# A nanobody against a winged helix-turn-helix transcriptional regulator

The target was a winged helix-turn-helix transcriptional regulator from unclassified Candidatus Naiadarchaeales.

Target sequence: MKASELLEIIGDKYSAEILRVLHRRELNAIDIIRNTKIPPGVVYRKIHTLKNAGLIEIAGRPLTSANKRIWVFKSTIKASHIYYDGAKLKITIEKISGQKLSFED

Starting nanobody, numbered sequentially along the chain: EVQLVESGGGLVQAGGSLGLSCSASGLFFDLNEMGWYRQAPGKQREFVARISINGKTNYADTVKGRFTISRDNAKNTVYLQMNSLKPEDTAVYYCSSDDILDREYWGQGTLVTVSS

The predicted pose of the binder on its target:
């Protein structure tokens, strides 16, 4: 993944809201919609993008109070650091696991 | 628009094998649980097999050991390999998907006929 692609993902207002609510709690997609008030179709697309970028992951599939198993997501990110000097874009992602990833264009 | 298109149905003799496939479009396949159901004439549609987002499979007791569900996320395709077929397996087989928003989609079905 290019640093510019990661910047677009992190800089997206809806993706940032999803990451914020998942930083606090593990949530299923319906609860993400409820907590962010983002339209369902947008949440679906952003979850797909965030998961493929490794910024969220599946936490489990617990049994709900409606006796149904629904996929639950969690954030993988502790922090991100963005450096741009006009010529070089560098992004460092610190994972909750302690792993650090660097992207540079 | 979500579309599920089954293929591979046909006529097969008892004891034989048949492979079904279901191509999906208009969805994020890797965020969908995929499944197969079947409906025999005059009967209710019944569960056959299911494969989750993480690849975990579940089967109806009537098909365990004879049928295998698999998925290829790169091809947006789910498969059902049917071995040791019996006349009681004769049905229209439907592909299904359930997304992370708990929305359900169905294919048009493919007919499987198992002759004695």
């Amino acid at each position: 993944m290019k640093a510019s692609e990661l910047l677009e993902i992190i800089g997206d207002k809806y993706s940032a809201e999803i990451l914020r609510v998942l930083h606090r709690r593990e949530l299923n997609a319906i609860d993400i919609i409820r907590n962010t008030k983002i339209p369902p179709g947008v949440v679906y697309r952003k979850i797909h993008t965030l998961k493929n970028a490794g910024l969220i992951e599946i936490a489990g599939r617990p049994l709900t109070s409606a006796n149904k198993r629904i996929w639950v997501f969690k954030s993988t990110i502790k922090a991100s650091h963005i450096y741009y000097d006009g010529a070089k874009l560098k992004i460092t992602i610190e994972k909750i696991s302690g792993q650090k990833l660097s992207f540079e264009d | 628009e979500v579309q599920l298109v089954e293929s591979g149905g046909g006529l097969v003799q008892a004891g034989g094998s048949l492979g079904l496939s279901c191509s999906a479009s208009g969805l994020f396949f890797d965020l969908n649980e995929m499944g197969w159901y079947r409906q025999a004439p005059g009967k209710q549609r019944e569960f056959v097999a299911r494969i989750s987002i993480n690849g975990k499979t579940n089967y109806a007791d009537t098909v365990k050991g004879r049928f295998t569900i698999s998925r290829d996320n790169a091809k947006n395709t789910v498969y059902l390999q049917m071995n040791s077929l019996k006349p009681e397996d004769t049905a229209v087989y439907y592909c299904s998907s359930d997304d992370i928003l708990d929305r359900e989609y169905w294919g048009q079905g493919t007919l499987v006929t198992v002759s004695s």

All structures and effects on binding described here were computed predictions, and none was measured in a laboratory.

## Round 1: I53W/N54F

The CDR2 replacements I53W/N54F were predicted to impair binding relative to the starting nanobody, which served as the first parent sequence. Binder Ile53 had rested against Trp71 of the target, while its neighbour Asn54 only grazed that ring. With aromatic side chains at both positions, the nanobody could not be placed on the target with confidence. Two large rings may have crowded the space beside Trp71, although their effects could not be separated. Neither was kept.

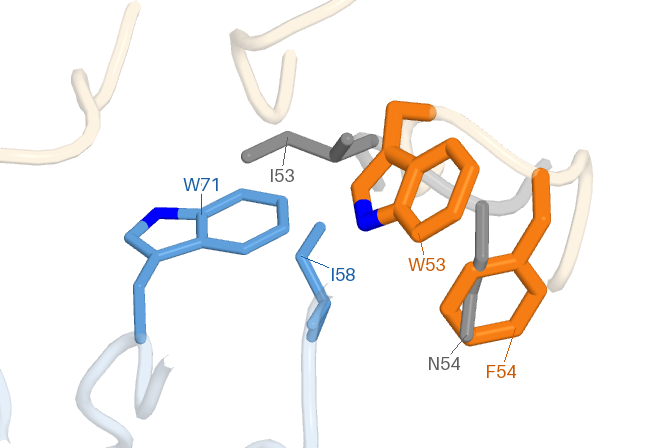
I53W/N54F beside target Ile58 and Trp71, with old side chains in gray, new ones in orange and target residues in blue. Here and below, any dashes link polar atoms that lie close in one sampled model; the discussion ignores those that don't recur across predictions.

## Round 2: I53V/D99I

I53V/D99I was predicted to impair binding severely and was discarded. In the parent sequence, Ile53 met target Trp71, and Asp99 in CDR3 lay against Tyr44 on a target helix. Valine shortened the first side chain by one carbon, and isoleucine replaced the charge of the second with a branched hydrocarbon. No reliable complex emerged, so contacts could not show which replacement mattered more.

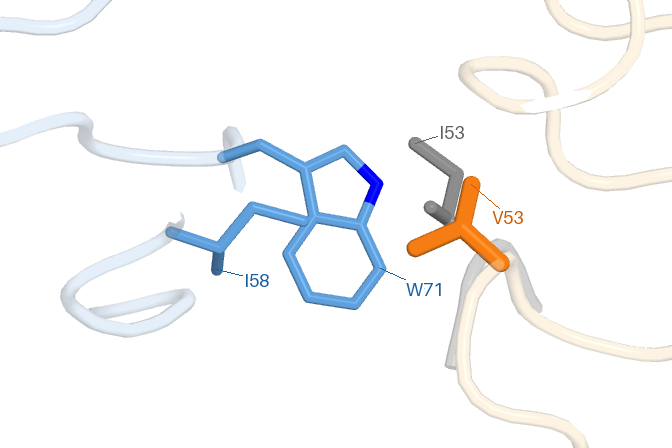
I53V near target Ile58 and Trp71, with the variant laid onto the pose of the parent sequence.

## Round 3: D30N/N32Q/I53L

Impaired binding was the prediction for D30N/N32Q/I53L. In CDR1, Asp30 had donated or accepted a hydrogen bond with target His48 and Asn32 with target Tyr44, while Ile53 of CDR2 touched target Trp71. Each replacement was chemically conservative, but hydrogen bonds depend on distance and direction, and altering two together may have unsettled CDR1. The variant's position on the target was too uncertain to confirm this, and the parent sequence stood.

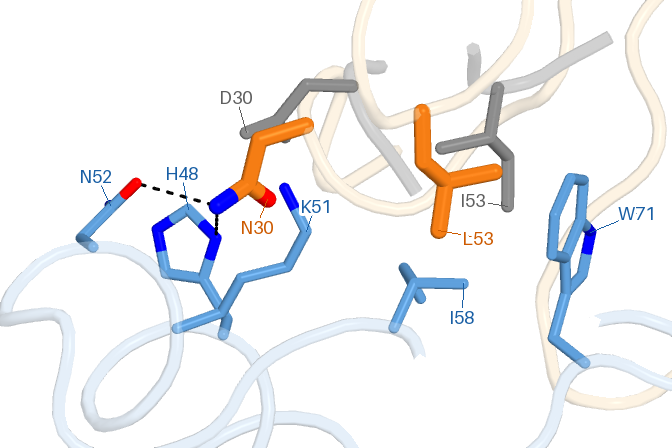
D30N and I53L with target His48, Lys51, Asn52, Ile58 and Trp71.

## Round 4: L31M/I53T/L101Y

L31M/I53T/L101Y, with one replacement in each CDR, was predicted to impair binding. Binder Leu31 had sat among target Tyr44, His48 and Lys51, binder Ile53 against target Trp71, and binder Leu101 against target Pro40 and Tyr44. These three aliphatic side chains became, respectively, more flexible, more polar and bulkier. Any of those changes might have disturbed the fit, but there was no dependable structure to distinguish them. All three were dropped.

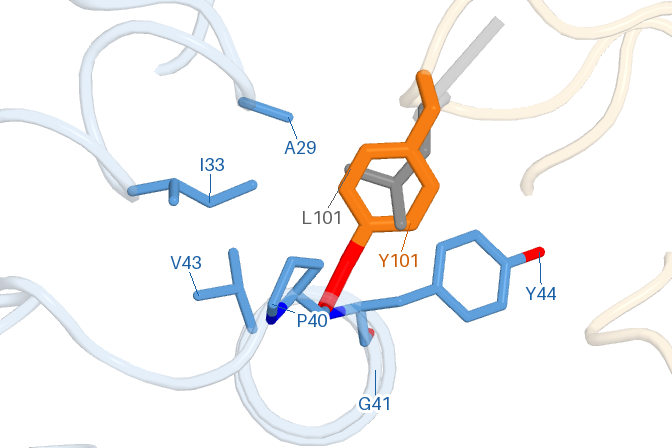
L101Y with target Ala29, Ile33, Pro40, Gly41, Val43 and Tyr44.

## Round 5: L31I/D99N

The pair L31I/D99N was predicted to impair binding greatly and was not retained. Both original binder residues had touched target Tyr44, and Leu31 also reached target His48 and Lys51. Isoleucine branches closer to the backbone than leucine and may have fitted the helix surface less well, while asparagine removed the charge at 99. With no trustworthy arrangement of the two proteins, the cause remained open.

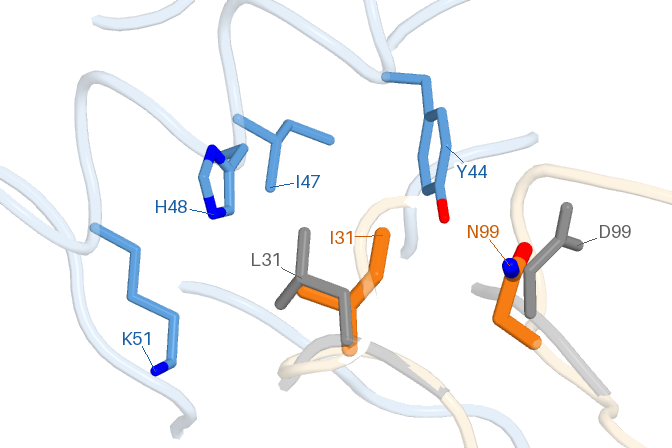
L31I/D99N laid onto the pose of the parent sequence, with target Tyr44, Ile47, His48 and Lys51.

## Round 6: I53L/D102L

I53L/D102L was predicted to improve binding greatly and became the parent sequence. In CDR2, Leu53 kept the contact with target Trp71 and also reached target Ile58. In CDR3, Asp102 had formed a salt bridge with target Lys68. Leu102 gave up that charge pairing but still lay against the lysine, and it added contacts with target Ile30 and Ile70. Elsewhere, binder Leu101 lost touch with target Pro40.

The two target isoleucines offered a nonpolar surface, and covering it may have been worth more than a salt bridge that had to compete with water. This round alone could not divide the credit between the replacements.

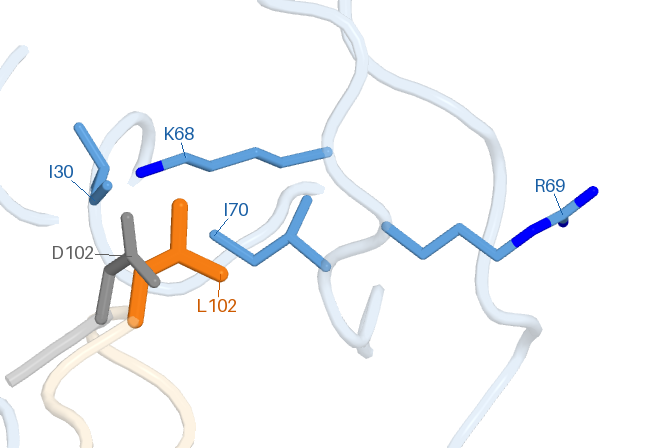
D102L among target Ile30, Lys68, Arg69 and Ile70.

## Round 7: L53I/N58T/L102D

L53I/N58T/L102D, which undid both leucines and added a CDR2 replacement, was predicted to impair binding. Binder Asp102 regained its salt bridge with target Lys68 but lost target Ile30 and Ile70. Binder Ile53 touched target Ile58 and Trp71 just as leucine had, and binder position 58 made no lasting contact as either asparagine or threonine. The contacts therefore pointed to position 102 as the likeliest cause, without isolating it. Both leucines stayed.

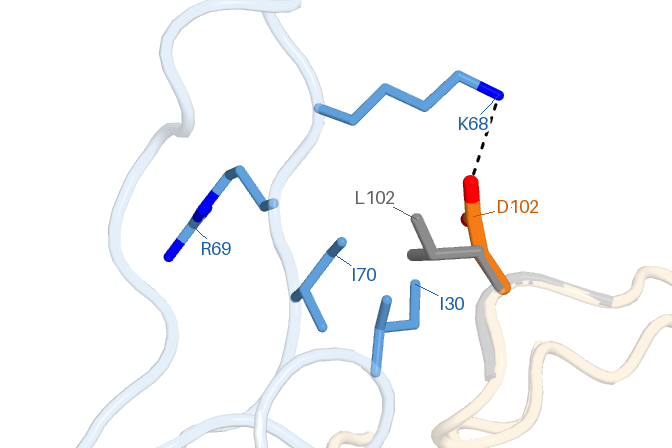
L102D among target Ile30, Lys68, Arg69 and Ile70.

## Round 8: E33Y/L102I

Binding was predicted to be severely impaired by E33Y/L102I, and the pair was set aside. Glu33 in CDR1 had formed a salt bridge with target Arg61, which a neutral tyrosine could not reproduce. Isoleucine at binder position 102 reshaped a side chain that had fitted against target Ile30, Lys68 and Ile70. The variant had no well-defined binding mode, and either replacement could have contributed.

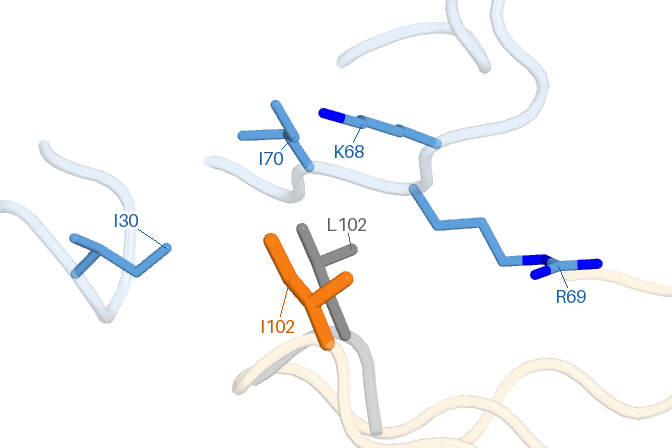
L102I beside target Ile30, Lys68, Arg69 and Ile70.

## Round 9: E33W

On its own, E33W was predicted to impair binding severely. The binder carboxylate that had paired with target Arg61 gave way to a large, uncharged indole, and the complex could no longer be modelled with confidence. Aromatic rings can stack on arginine, but neither variant with a ring here suggested any benefit. Lost charge, excess bulk or both were plausible reasons, and Glu33 was retained.

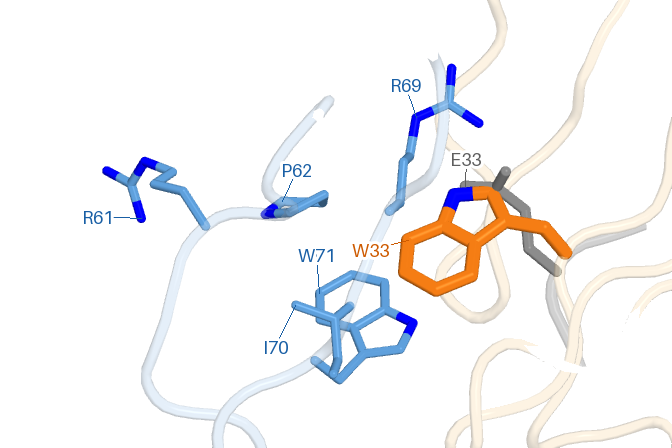
E33W with target Arg61, Pro62, Arg69, Ile70 and Trp71.

## Round 10: N32M/L53Y/I100D

For N32M/L53Y/I100D, the prediction was greatly impaired binding. Ile100 in CDR3 had nestled among target Ala29, Tyr44, Ile47, Trp71 and Phe73, a hydrophobic setting in which burying an aspartate would be costly. Methionine also removed the binder amide that had bonded to target Tyr44, and tyrosine enlarged the side chain facing target Ile58 and Trp71. I100D was a natural suspect, but the variant could not be docked reliably and no replacement was isolated. The parent sequence was unchanged.

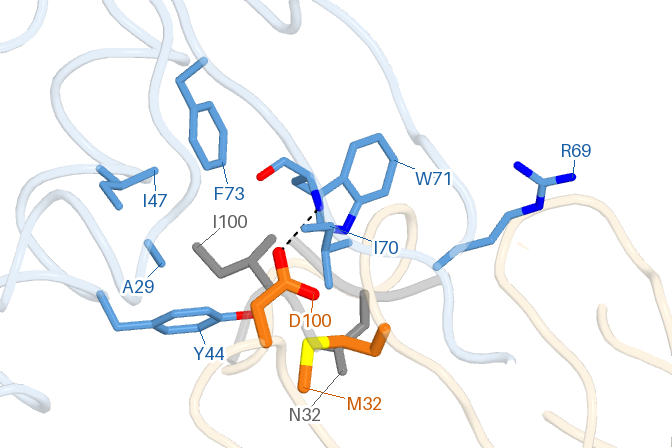
I100D and N32M with target Ala29, Tyr44, Ile47, Arg69, Ile70, Trp71 and Phe73.

## Round 11: S52G

S52G in CDR2 was predicted to improve binding and was carried forward. Ser52 had pressed against target Trp71, whereas glycine hardly reached it. The gains appeared elsewhere: binder Asn54 settled against Trp71, and binder Asp30 formed a salt bridge with target Lys51. Having no side chain and a freer backbone, glycine may have let the loops seat themselves better around the tryptophan and the nearby helix.

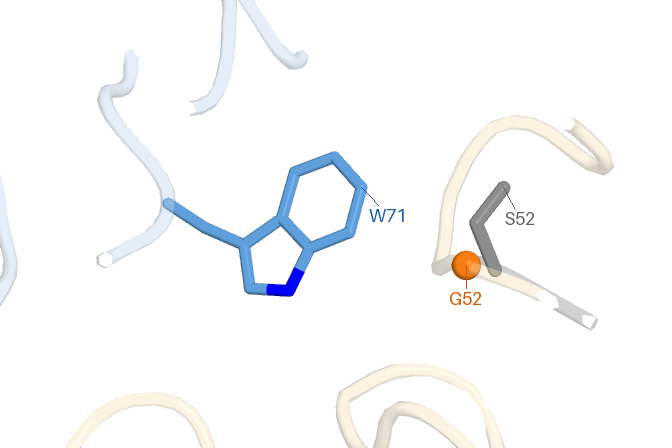
S52G next to target Trp71.

## Round 12: L102W

The single replacement L102W was predicted to impair binding. In the new parent sequence, Leu102 touched target Ile30 and Ile70. Tryptophan kept both, extended over target Lys68 and Arg69, and formed a hydrogen bond to the Arg69 backbone. These added contacts did not explain the result, and they showed that a larger footprint need not bring a better prediction. Leucine remained in place.

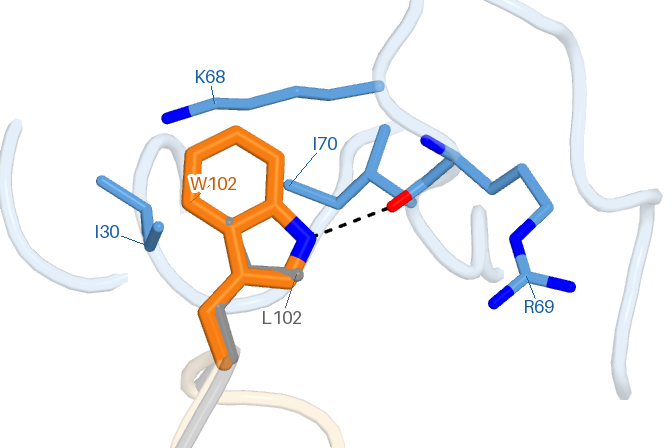
L102W against target Ile30, Lys68, Arg69 and Ile70.

## Round 13: N54D/D98E/L102W

N54D/D98E/L102W left predicted binding essentially unchanged and was not adopted. Binder Asp54 lay against target Trp71 as asparagine had. In CDR3, Asp98 had made no consistent contact, but glutamate, longer by one methylene group, reached target Arg61 and formed a salt bridge. Binder Trp102 repeated its contacts from round 12 and also touched target Thr64. The new salt bridge may have offset the cost of tryptophan, although a contribution from N54D could not be excluded.

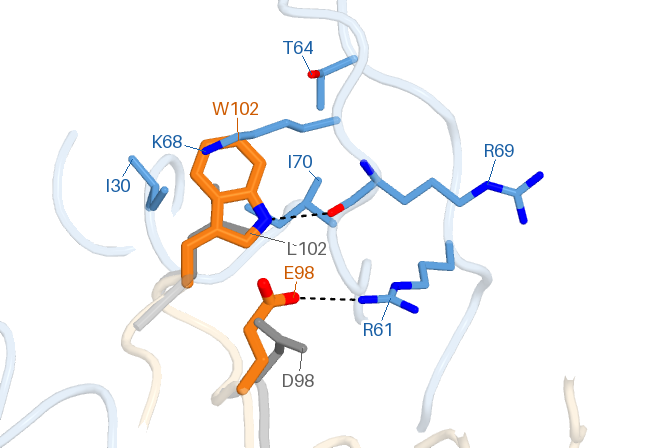
L102W and D98E with target Ile30, Arg61, Thr64, Lys68, Arg69 and Ile70.

## Round 14: D30N

D30N alone was predicted to impair binding severely, so the parent sequence stood. Binder Asp30 had combined a hydrogen bond to target His48 with a salt bridge to target Lys51. The neutral amide bonded to His48 and to target Asn52, but the salt bridge disappeared. Binder Leu31 also lost contact with Lys51, while binder Leu101 gained one with target Tyr44. In this sequence context, a loosened hold on Lys51 seemed the likely cost.

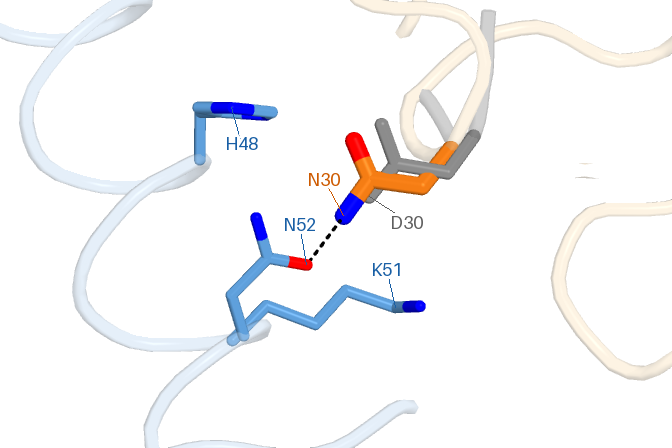
D30N facing target His48, Lys51 and Asn52.

## Round 15: D30N/L102W

Together, D30N/L102W were predicted to impair binding greatly and were rejected. Binder Asn30 rested on target His48, bonded to target Asn52 and used its backbone to bond to target Lys51, again without a salt bridge. Binder Trp102 met target Ile30, Thr64, Lys68 and Ile70 and bonded to the backbone of target Arg69.

Binder Asn54 gained a contact with target Ile58, but the binder's Leu31 and Leu101 parted from target Lys51 and Ala29, respectively, and its Asn32 lost the hydrogen bond to target Tyr44. The broader reach of tryptophan apparently did not compensate for the changes in CDR1.

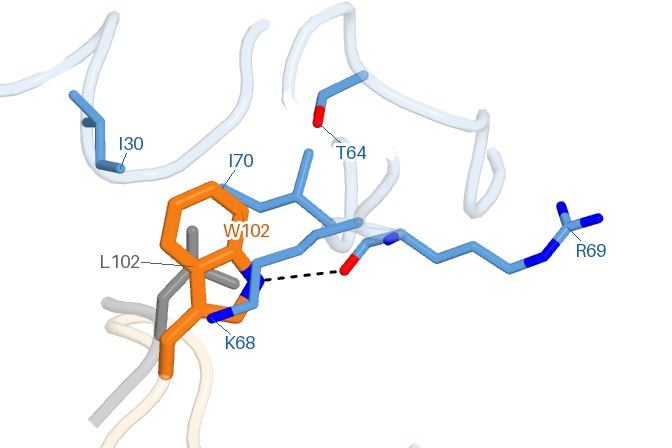
L102W with target Ile30, Thr64, Lys68, Arg69 and Ile70.

## Round 16: F28Y

F28Y in CDR1 made no appreciable difference to predicted binding. Both rings lay against Tyr44, Arg45 and His48 on the target helix, and the added hydroxyl found no new partner. The site appeared to accept either aromatic side chain, and phenylalanine was kept.

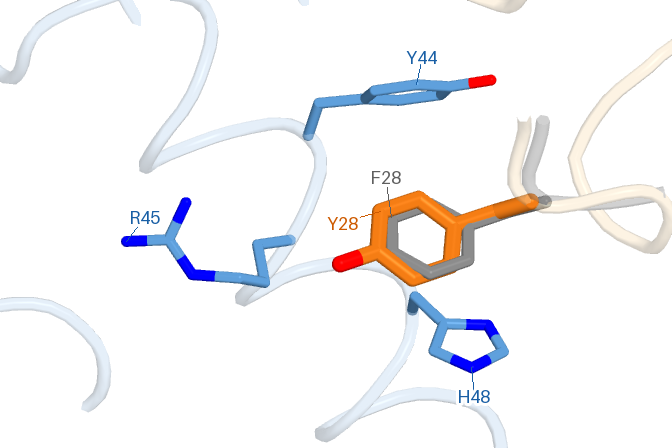
F28Y against target Tyr44, Arg45 and His48.

## Round 17: L102I

The isomeric replacement L102I was predicted to impair binding and was dropped. Binder Leu102 had spanned target Ile30 and Ile70, whereas isoleucine touched only Ile70. Since the two side chains are similar in size and hydrophobicity, shape was the probable reason, with the branch nearer the backbone leaving less bulk at the tip.

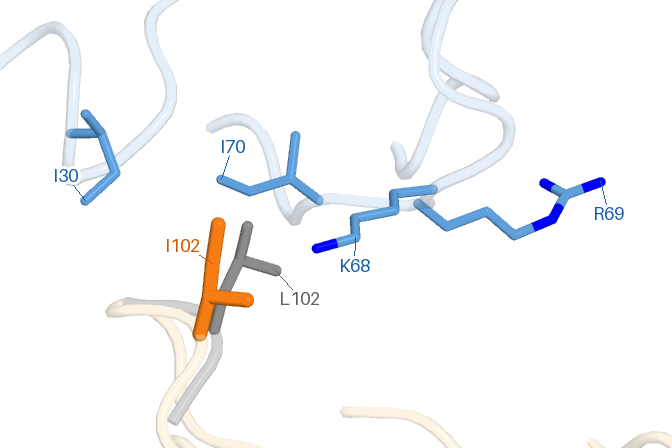
L102I near target Ile30, Lys68, Arg69 and Ile70.

## Round 18: D30N/D98E/L102W

The combination D30N/D98E/L102W was predicted to improve binding and became the parent sequence. Binder Glu98 formed the salt bridge with target Arg61 that aspartate had not made. Binder Trp102 no longer touched target Ile30, but lay along target Lys68, Arg69 and Ile70 and bonded to the Arg69 backbone. In place of the old salt bridge, binder Asn30 rested against target His48 and Lys51, with one hydrogen bond to the His48 backbone and another from its own backbone to Lys51.

Other binder residues shifted as well. Leu31 exchanged target Tyr44 and Lys51 for target Phe73, Leu53 gained a backbone hydrogen bond to target Lys51, Asn54 reached target Ile58, and Asn32 lost its bond to target Tyr44.

Only D98E distinguished this variant from that of round 15, so it accounted for the reversal in that background. A second anchor on Arg61 may have favored a seating that suited Asn30 and Trp102, each of which had been unfavorable alone. D98E was never tried by itself.

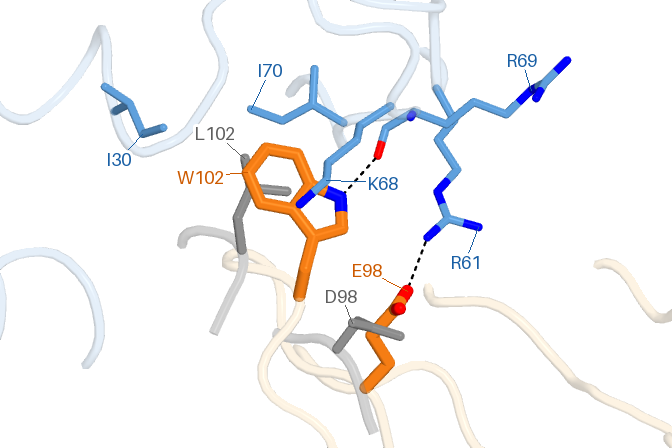
L102W and D98E among target Ile30, Arg61, Lys68, Arg69 and Ile70.

## The final design: D30N/S52G/I53L/D98E/D102W

The variant from round 18 was the best overall. It was predicted to bind far better than the starting nanobody, and its interface was modelled with confidence.

Final sequence: EVQLVESGGGLVQAGGSLGLSCSASGLFFNLNEMGWYRQAPGKQREFVARIGLNGKTNYADTVKGRFTISRDNAKNTVYLQMNSLKPEDTAVYYCSSEDILWREYWGQGTLVTVSS

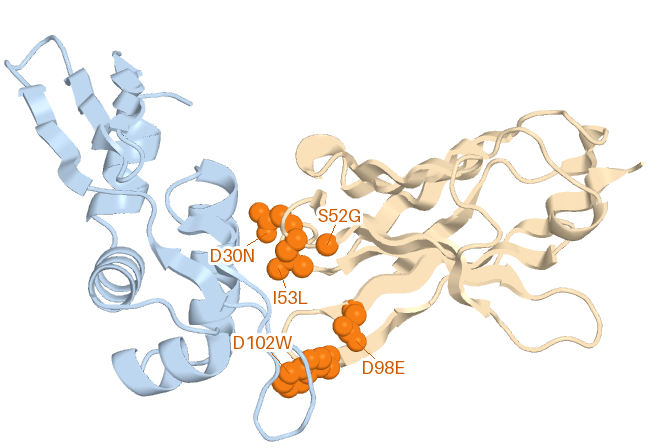
The whole final complex, with the target in pale blue, the binder in pale orange and side chains that differ from the start as orange spheres.

## What the predictions favored for this target

The predictions favored a hydrophobic centre, with binder Leu31 on target Ile47, His48 and Phe73, binder Ile100 on target Tyr44 and Trp71, and binder Leu101 on target Ile30 and Tyr44. None of these was varied alone. Beside them, either phenylalanine or tyrosine at binder position 28 suited the target helix. In CDR2, glycine was preferred to serine at 52, with Leu53 and Asn54 covering target Ile58 and Trp71.

Target Arg61 was best served by glutamates at binder positions 33 and 98. The choices at binder positions 30 and 102 depended on context: with Asp98, the predictions favored Asp30 and Leu102, whereas Asn30 and Trp102 came out ahead only when combined with each other and with Glu98.

The predictions argued against tryptophan at 33, isoleucine at 102, and D30N or L102W made without D98E. Less certainly, because they came with other replacements, they also disfavored tyrosine at 33, aromatic rings at 53 and 54, replacing Leu31 or Asp99, and aspartate at 100 or 102, where the target presented nonpolar side chains.